# Nanobody swaps against bacterial Immunity protein 8

The nanobody covered a patch of short strands and adjoining loops on bacterial Immunity protein 8, a surface mixing glycines, acidic side chains and a few hydrophobic ones. All structures and binding outcomes described here were computed, not measured.

Target sequence: MNKLDIKGIDFGSENLEIYTPEVSGNFCVWLNLTIGLENIDGGHLFQVGICTTSWLEHQTLAKDFYIPRHMIIVNGFDYKLIKSTIDEIISSAERPTWEQSLQVLCRFFSWEYEDYQS

Starting nanobody: QVQLVESGGGLVQAGGSLRLSCAASGSILRLVNAGWYRQAPGKQREVVATSFSNGRINYADSVKGRFTISRDNDKNTVDLQMNNLKPEDTADYYCRALLRDSSHYYYNYWGQGTQVTVSS

Numbering runs sequentially along each chain, without an antibody numbering scheme. Every swap was made in the nanobody, and each variant was compared with the baseline, the best design up to that point.

## 1. T50I and N58S

Swapping in T50I and N58S, both in CDR2, left predicted affinity about the same. T50 had no stable contact, whereas I50 rested against target N15. N58 had grazed target S13, and S58 grazed N15 and I18 instead. These small changes brought no clear gain, and the baseline stayed.

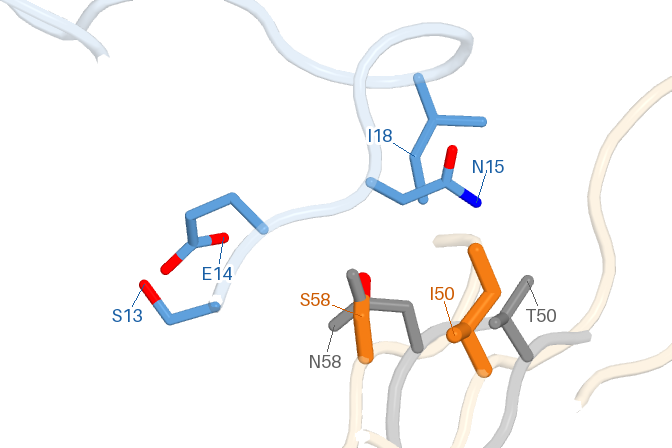
T50I and N58S near target S13, N15 and I18, with old side chains gray, new ones orange and target residues blue. These views use one predicted model apiece and draw its polar contacts as dashes; the description keeps to bonds found in a majority of the models.

## 2. F52I and Y107R

The pair F52I and Y107R was expected to reduce affinity. In the baseline, F52 in CDR2 lay against target G12, and Y107 in CDR3 against target D41 and G42. Flat rings can suit the exposed backbone around glycines, but the variant had no reliable pose in which to check that explanation.

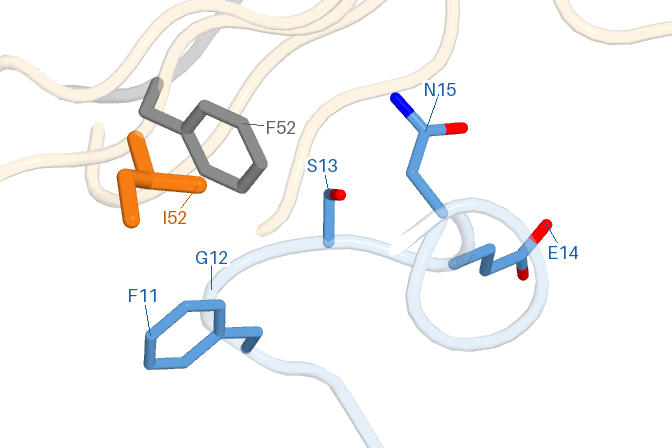
F52I beside target F11, G12 and S13.

## 3. R96K and Y107R

With R96K and Y107R in CDR3, the nanobody was a poorer predicted binder. R96 had only brushed target G8 and I9. Again no convincing pose emerged, casting suspicion on the shared Y107R: a positive charge near target D41 was apparently no substitute for the ring.

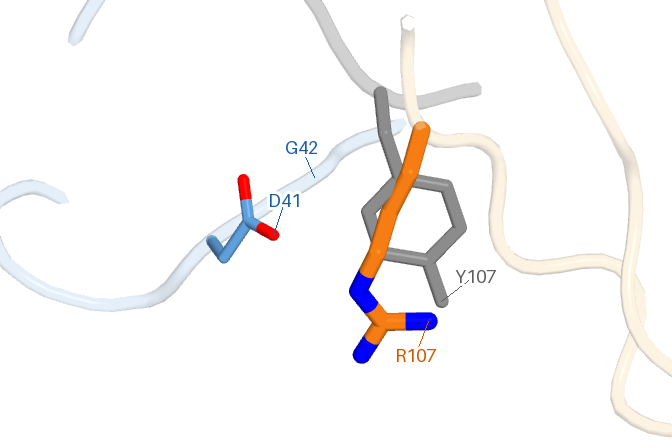
Y107R beside target D41 and G42.

## 4. F52G and H104G

F52G and H104G together were expected to make little difference. G52 gave up the packing on target G12. H104 in CDR3 had packed against and hydrogen-bonded to target Y113, which G104 hardly reached. The nanobody's R100 picked up a hydrogen bond to Y113, perhaps compensating. Neither ring seemed essential here, but the baseline was kept.

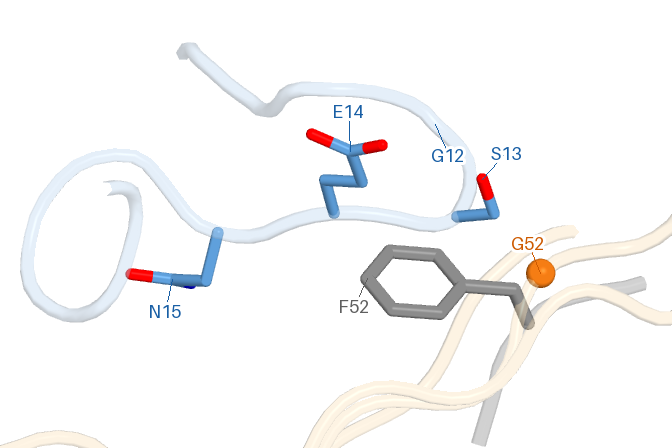
F52G beside target G12, S13, E14 and N15.

## 5. G35K and Y105M

Combining G35K and Y105M was predicted to boost binding, and this variant became the baseline. G35 in CDR1 had no lasting contact, while K35 formed a salt bridge with target D10 and a hydrogen bond to the G12 backbone. M105 in CDR3 kept the tyrosine's packing on target G42, G43 and H44, though not its hydrogen bond to the G42 backbone.

The pose shifted, and the nanobody gained a salt bridge from R96 to target D10, a hydrogen bond from N58 to S13, and another from the R45 backbone to N15. Two positive charges around an aspartate offered a plausible explanation, although the swaps were not separated.

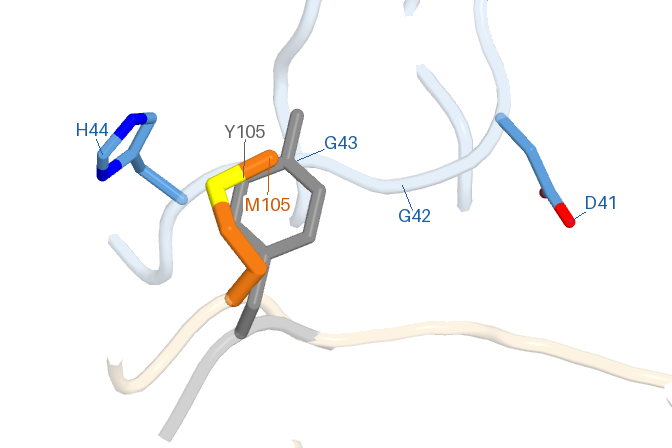
Y105M beside target G42, G43 and H44.

## 6. F52L and M105Y

The predicted effect of F52L with M105Y was negative. Y105 regained its hydrogen bond to the target G42 backbone. However, L52 did not maintain the phenylalanine's packing on target G12 and S13, and the nanobody's N58 lost its bond to S13. The restored bond evidently did not outweigh the other changes.

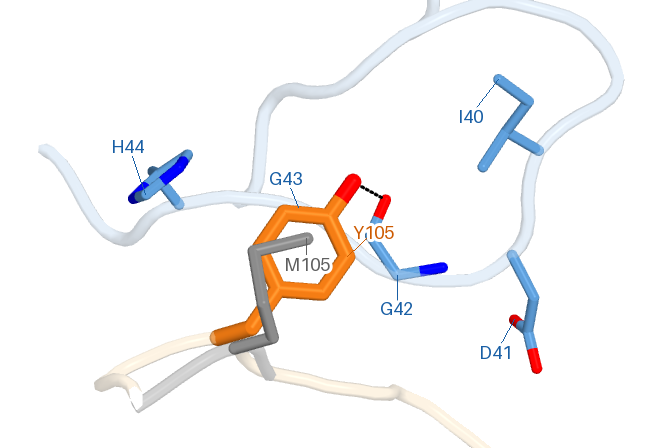
M105Y beside target G42, G43 and H44.

## 7. Y106D and N108Y

Y106D and N108Y, both in CDR3, were expected to hurt badly. Y106 had made a backbone-to-backbone hydrogen bond with target G43, packed on L45 and E112, and hydrogen-bonded to E112. N108 had bonded to target T34. The variant found no dependable pose. Aspartate might have been repelled by E112, or the new tyrosine might have crowded the site.

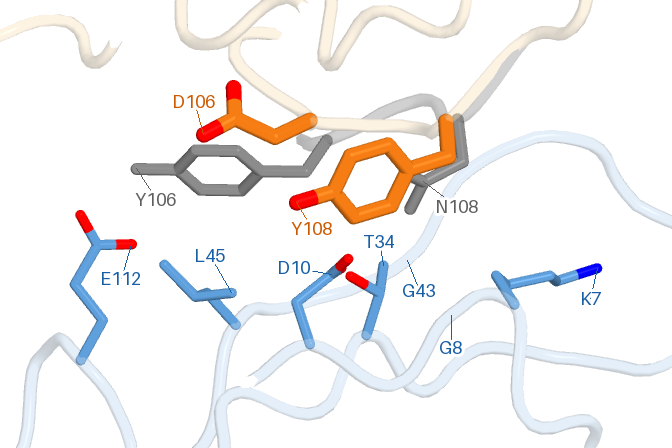
Y106D and N108Y laid onto the baseline pose, near target T34, G43, L45 and E112.

## 8. L98I and Y109A

Predicted binding was essentially unchanged by the CDR3 swaps L98I and Y109A. A glancing contact at position 98 moved from target T34 to D10. A109 lost the tyrosine's packing and hydrogen bond with target D41, suggesting that these contributed little. Neither swap was carried forward.

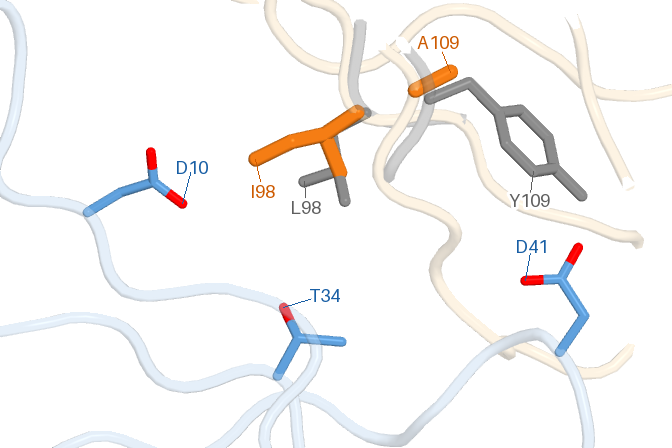
Y109A and L98I near target D10, T34 and D41.

## 9. Y106F and Y107L

Y106F with Y107L produced a far poorer predicted binder. Phenylalanine lacked the hydroxyl available for bonding to target E112, and leucine removed the ring that had covered target D41 and G42. Either loss could have mattered, as the variant could not be placed with confidence.

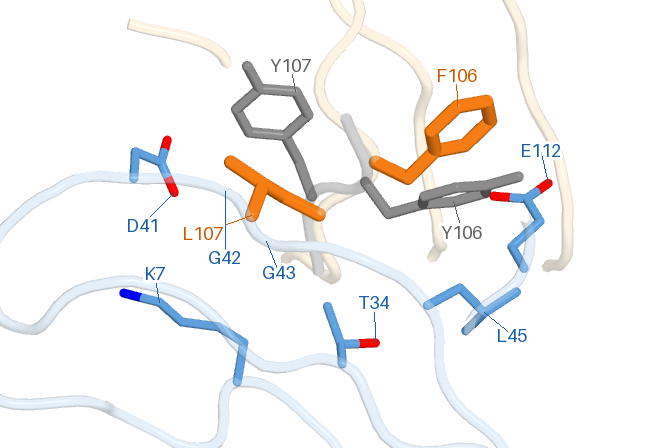
Y106F and Y107L laid onto the baseline pose, near target D41, G42, L45 and E112.

## 10. F52E and Y107L

F52E and Y107L were predicted to diminish binding sharply. The rings lying on target G12 and S13 and on D41 and G42 were both gone, and no trustworthy pose remained. Glutamate may have been unwelcome near an already acidic loop, but Y107L had also featured in the preceding variant.

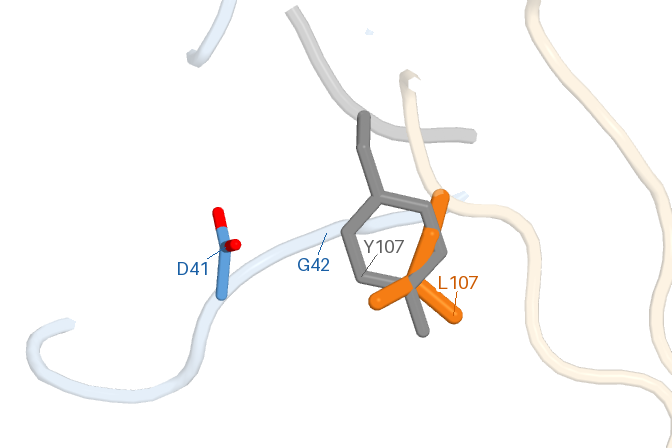
Y107L beside target D41 and G42.

## 11. R96H and R100S

The CDR3 swaps R96H and R100S were expected to reduce affinity greatly. H96, shorter and mostly uncharged, lost the salt bridge to target D10, and the pose moved. Position 100 had no persistent contact before or after, making the broken salt bridge the likelier cause.

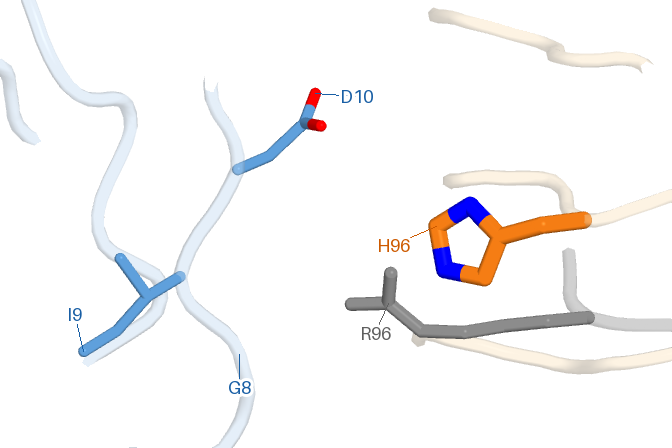
R96H near target G8, I9 and D10.

## 12. F52Y and Y107W

For F52Y with Y107W, the predicted effect was strongly negative. Both positions stayed aromatic, yet the variant had no reliable pose. The original rings may have fitted too closely against target G12 and S13, or D41 and G42, to allow extra bulk.

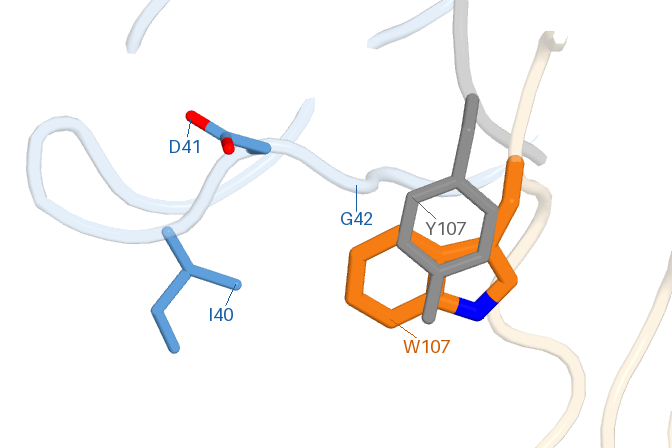
Y107W beside target I40, D41 and G42.

## 13. H104F and N108H

H104F and N108H were expected to hurt. F104 still packed on target Y113 but could not hydrogen-bond to it. H108 kept the bond to target T34 and added packing on K7 and G8. The pose shifted, bringing the nanobody's R56 against target S13 while breaking the K35 bond to G12, the R45 bond to N15 and the T50 packing on S13. Local gains seemed to come at a cost elsewhere.

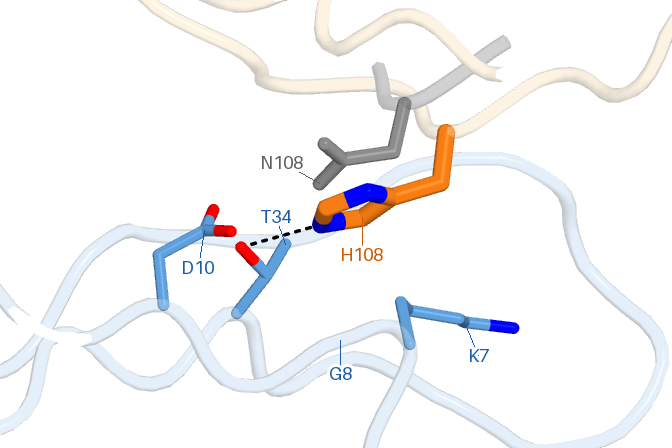
N108H near target K7, G8 and T34.

## 14. Y106W and Y107N

The variant carrying Y106W and Y107N was a much poorer predicted binder and lacked a credible pose. Tryptophan changed the shape that had met target L45 and E112, while asparagine offered little surface to cover D41 and G42. Their separate effects were unresolved.

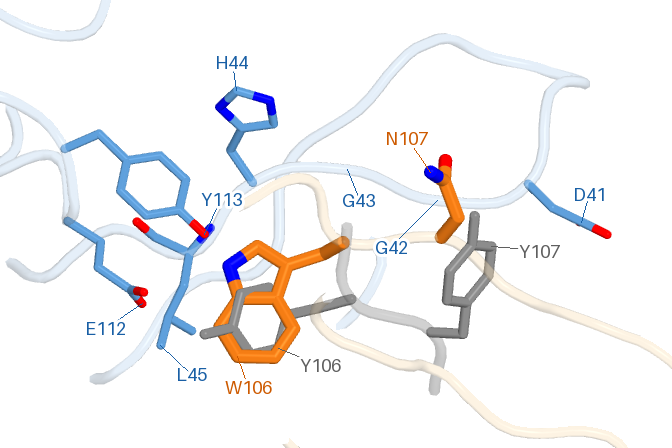
Y106W and Y107N near target D41, G42, L45 and E112.

## 15. H104G and N108D

H104G and N108D were expected to enhance affinity substantially, and the pair entered the baseline. G104 gave up the contacts with target Y113, and D108 traded the hydrogen bond to target T34 for packing on G8. Elsewhere, the nanobody's K35 added packing on target S13 and a hydrogen bond to the E14 backbone, while framework Y37 settled against N15.

The local contacts did not explain the gain. A smaller, more flexible residue at 104 may have let the nanobody seat better, though H104G had brought no gain alongside F52G. Aspartate may have suited nearby target K7, but no salt bridge was seen.

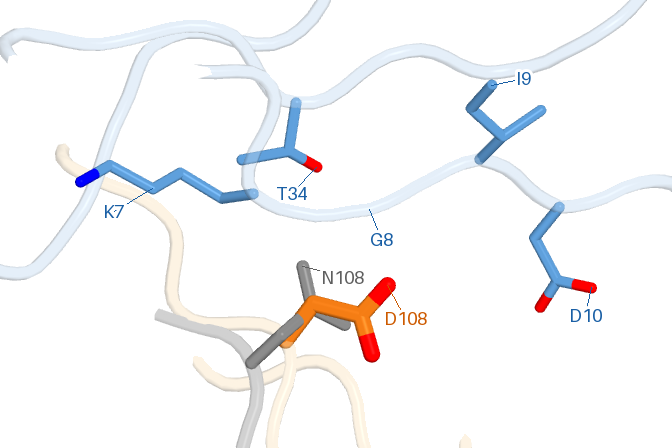
N108D near target K7, G8 and T34.

## 16. K35G and M105Y

Reverting with K35G and M105Y was predicted to diminish binding severely. Glycine removed the side chain that had linked target D10, G12, S13 and E14, and tyrosine replaced the methionine lying on G42, G43 and H44. No confident placement survived, suggesting that G104 and D108 depended on at least one of the earlier swaps.

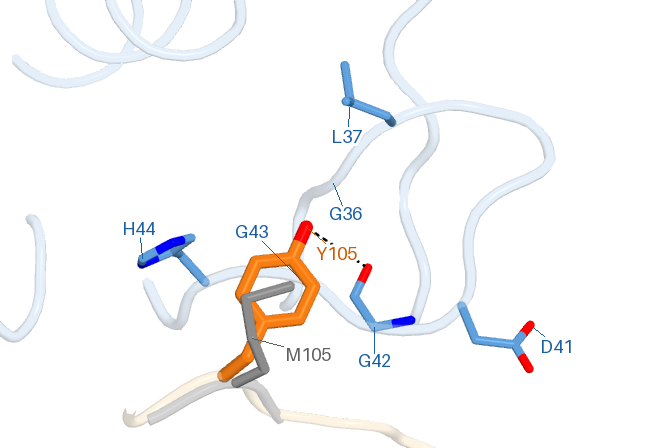
M105Y beside target G42, G43 and H44.

## 17. M105Y and D108N

M105Y with D108N was expected to hurt considerably. Y105 packed only on target H44, losing G42 and G43, while N108 recovered its hydrogen bond to T34. The nanobody's K35 lost its contacts with target S13 and E14, and Y37 left N15. G104 was still present, so it was not sufficient to hold that arrangement.

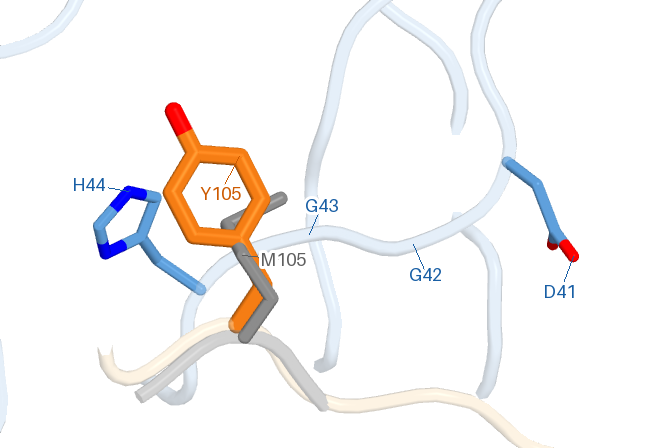
M105Y near target D41, G42, G43 and H44.

## 18. F52P and R100L

F52P and R100L had a strongly negative predicted effect. P52 lost the packing on target G12 and S13, and L100 lost the hydrogen bond that R100 made to target Y113 in this baseline. The nanobody's L98 gained packing on target L45, but the K35 contacts with S13 and E14 and the Y37 contact with N15 disappeared. Proline may have distorted CDR2, or R100 may have mattered more without H104.

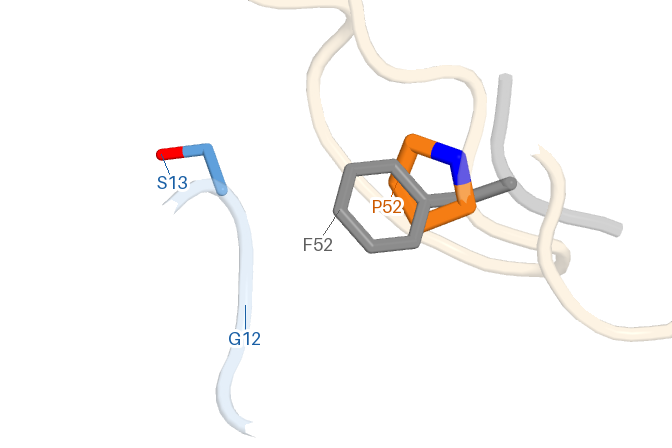
F52P beside target G12 and S13.

## The resulting design and what the target favored

Variant 15 was the best overall, carrying G35K, H104G, Y105M and N108D. It was a far better predicted binder than the start, with a confidently modelled interface.

Final nanobody: QVQLVESGGGLVQAGGSLRLSCAASGSILRLVNAKWYRQAPGKQREVVATSFSNGRINYADSVKGRFTISRDNDKNTVDLQMNNLKPEDTADYYCRALLRDSSGMYYDYWGQGTQVTVSS

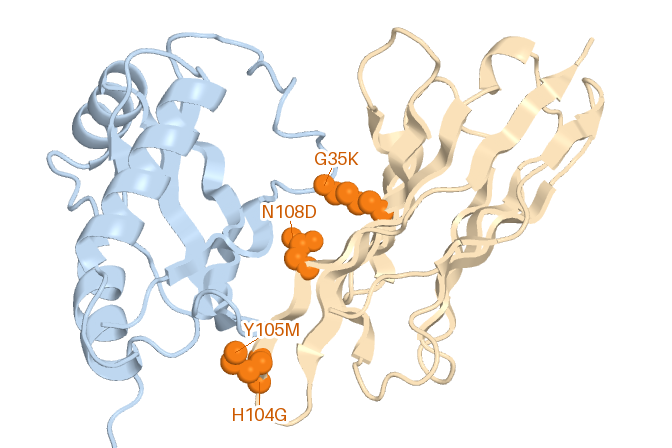
The whole final complex, with the target pale blue, the nanobody pale orange and side chains that differ from the start as orange spheres.

The predictions favored long, positively charged side chains at nanobody positions 35 and 96, both pairing with target D10. K35 also reached the target loop from G12 to E14, and the nanobody's Y37, R45, V47, T50, F52 and N58 covered that loop through N15. Phenylalanine was the safest choice at 52, although glycine was tolerated early on.

On target D41 to L45 and E112, the predictions favored flexible, hydrophobic M105 followed by tyrosines at 106 and 107. Every variant that altered either tyrosine lost its pose, though each carried a second swap. Small G104 and acidic D108 were favored as a pair, with R100 supplying a hydrogen bond to target Y113, while Y109 appeared dispensable.

The predictions argued against replacing Y106 or Y107, removing the charges around target D10, or adding bulk at 108. They also discouraged chasing single hydrogen bonds to target G42 or T34, since the best design made neither and instead held the D10 to N15 stretch more extensively.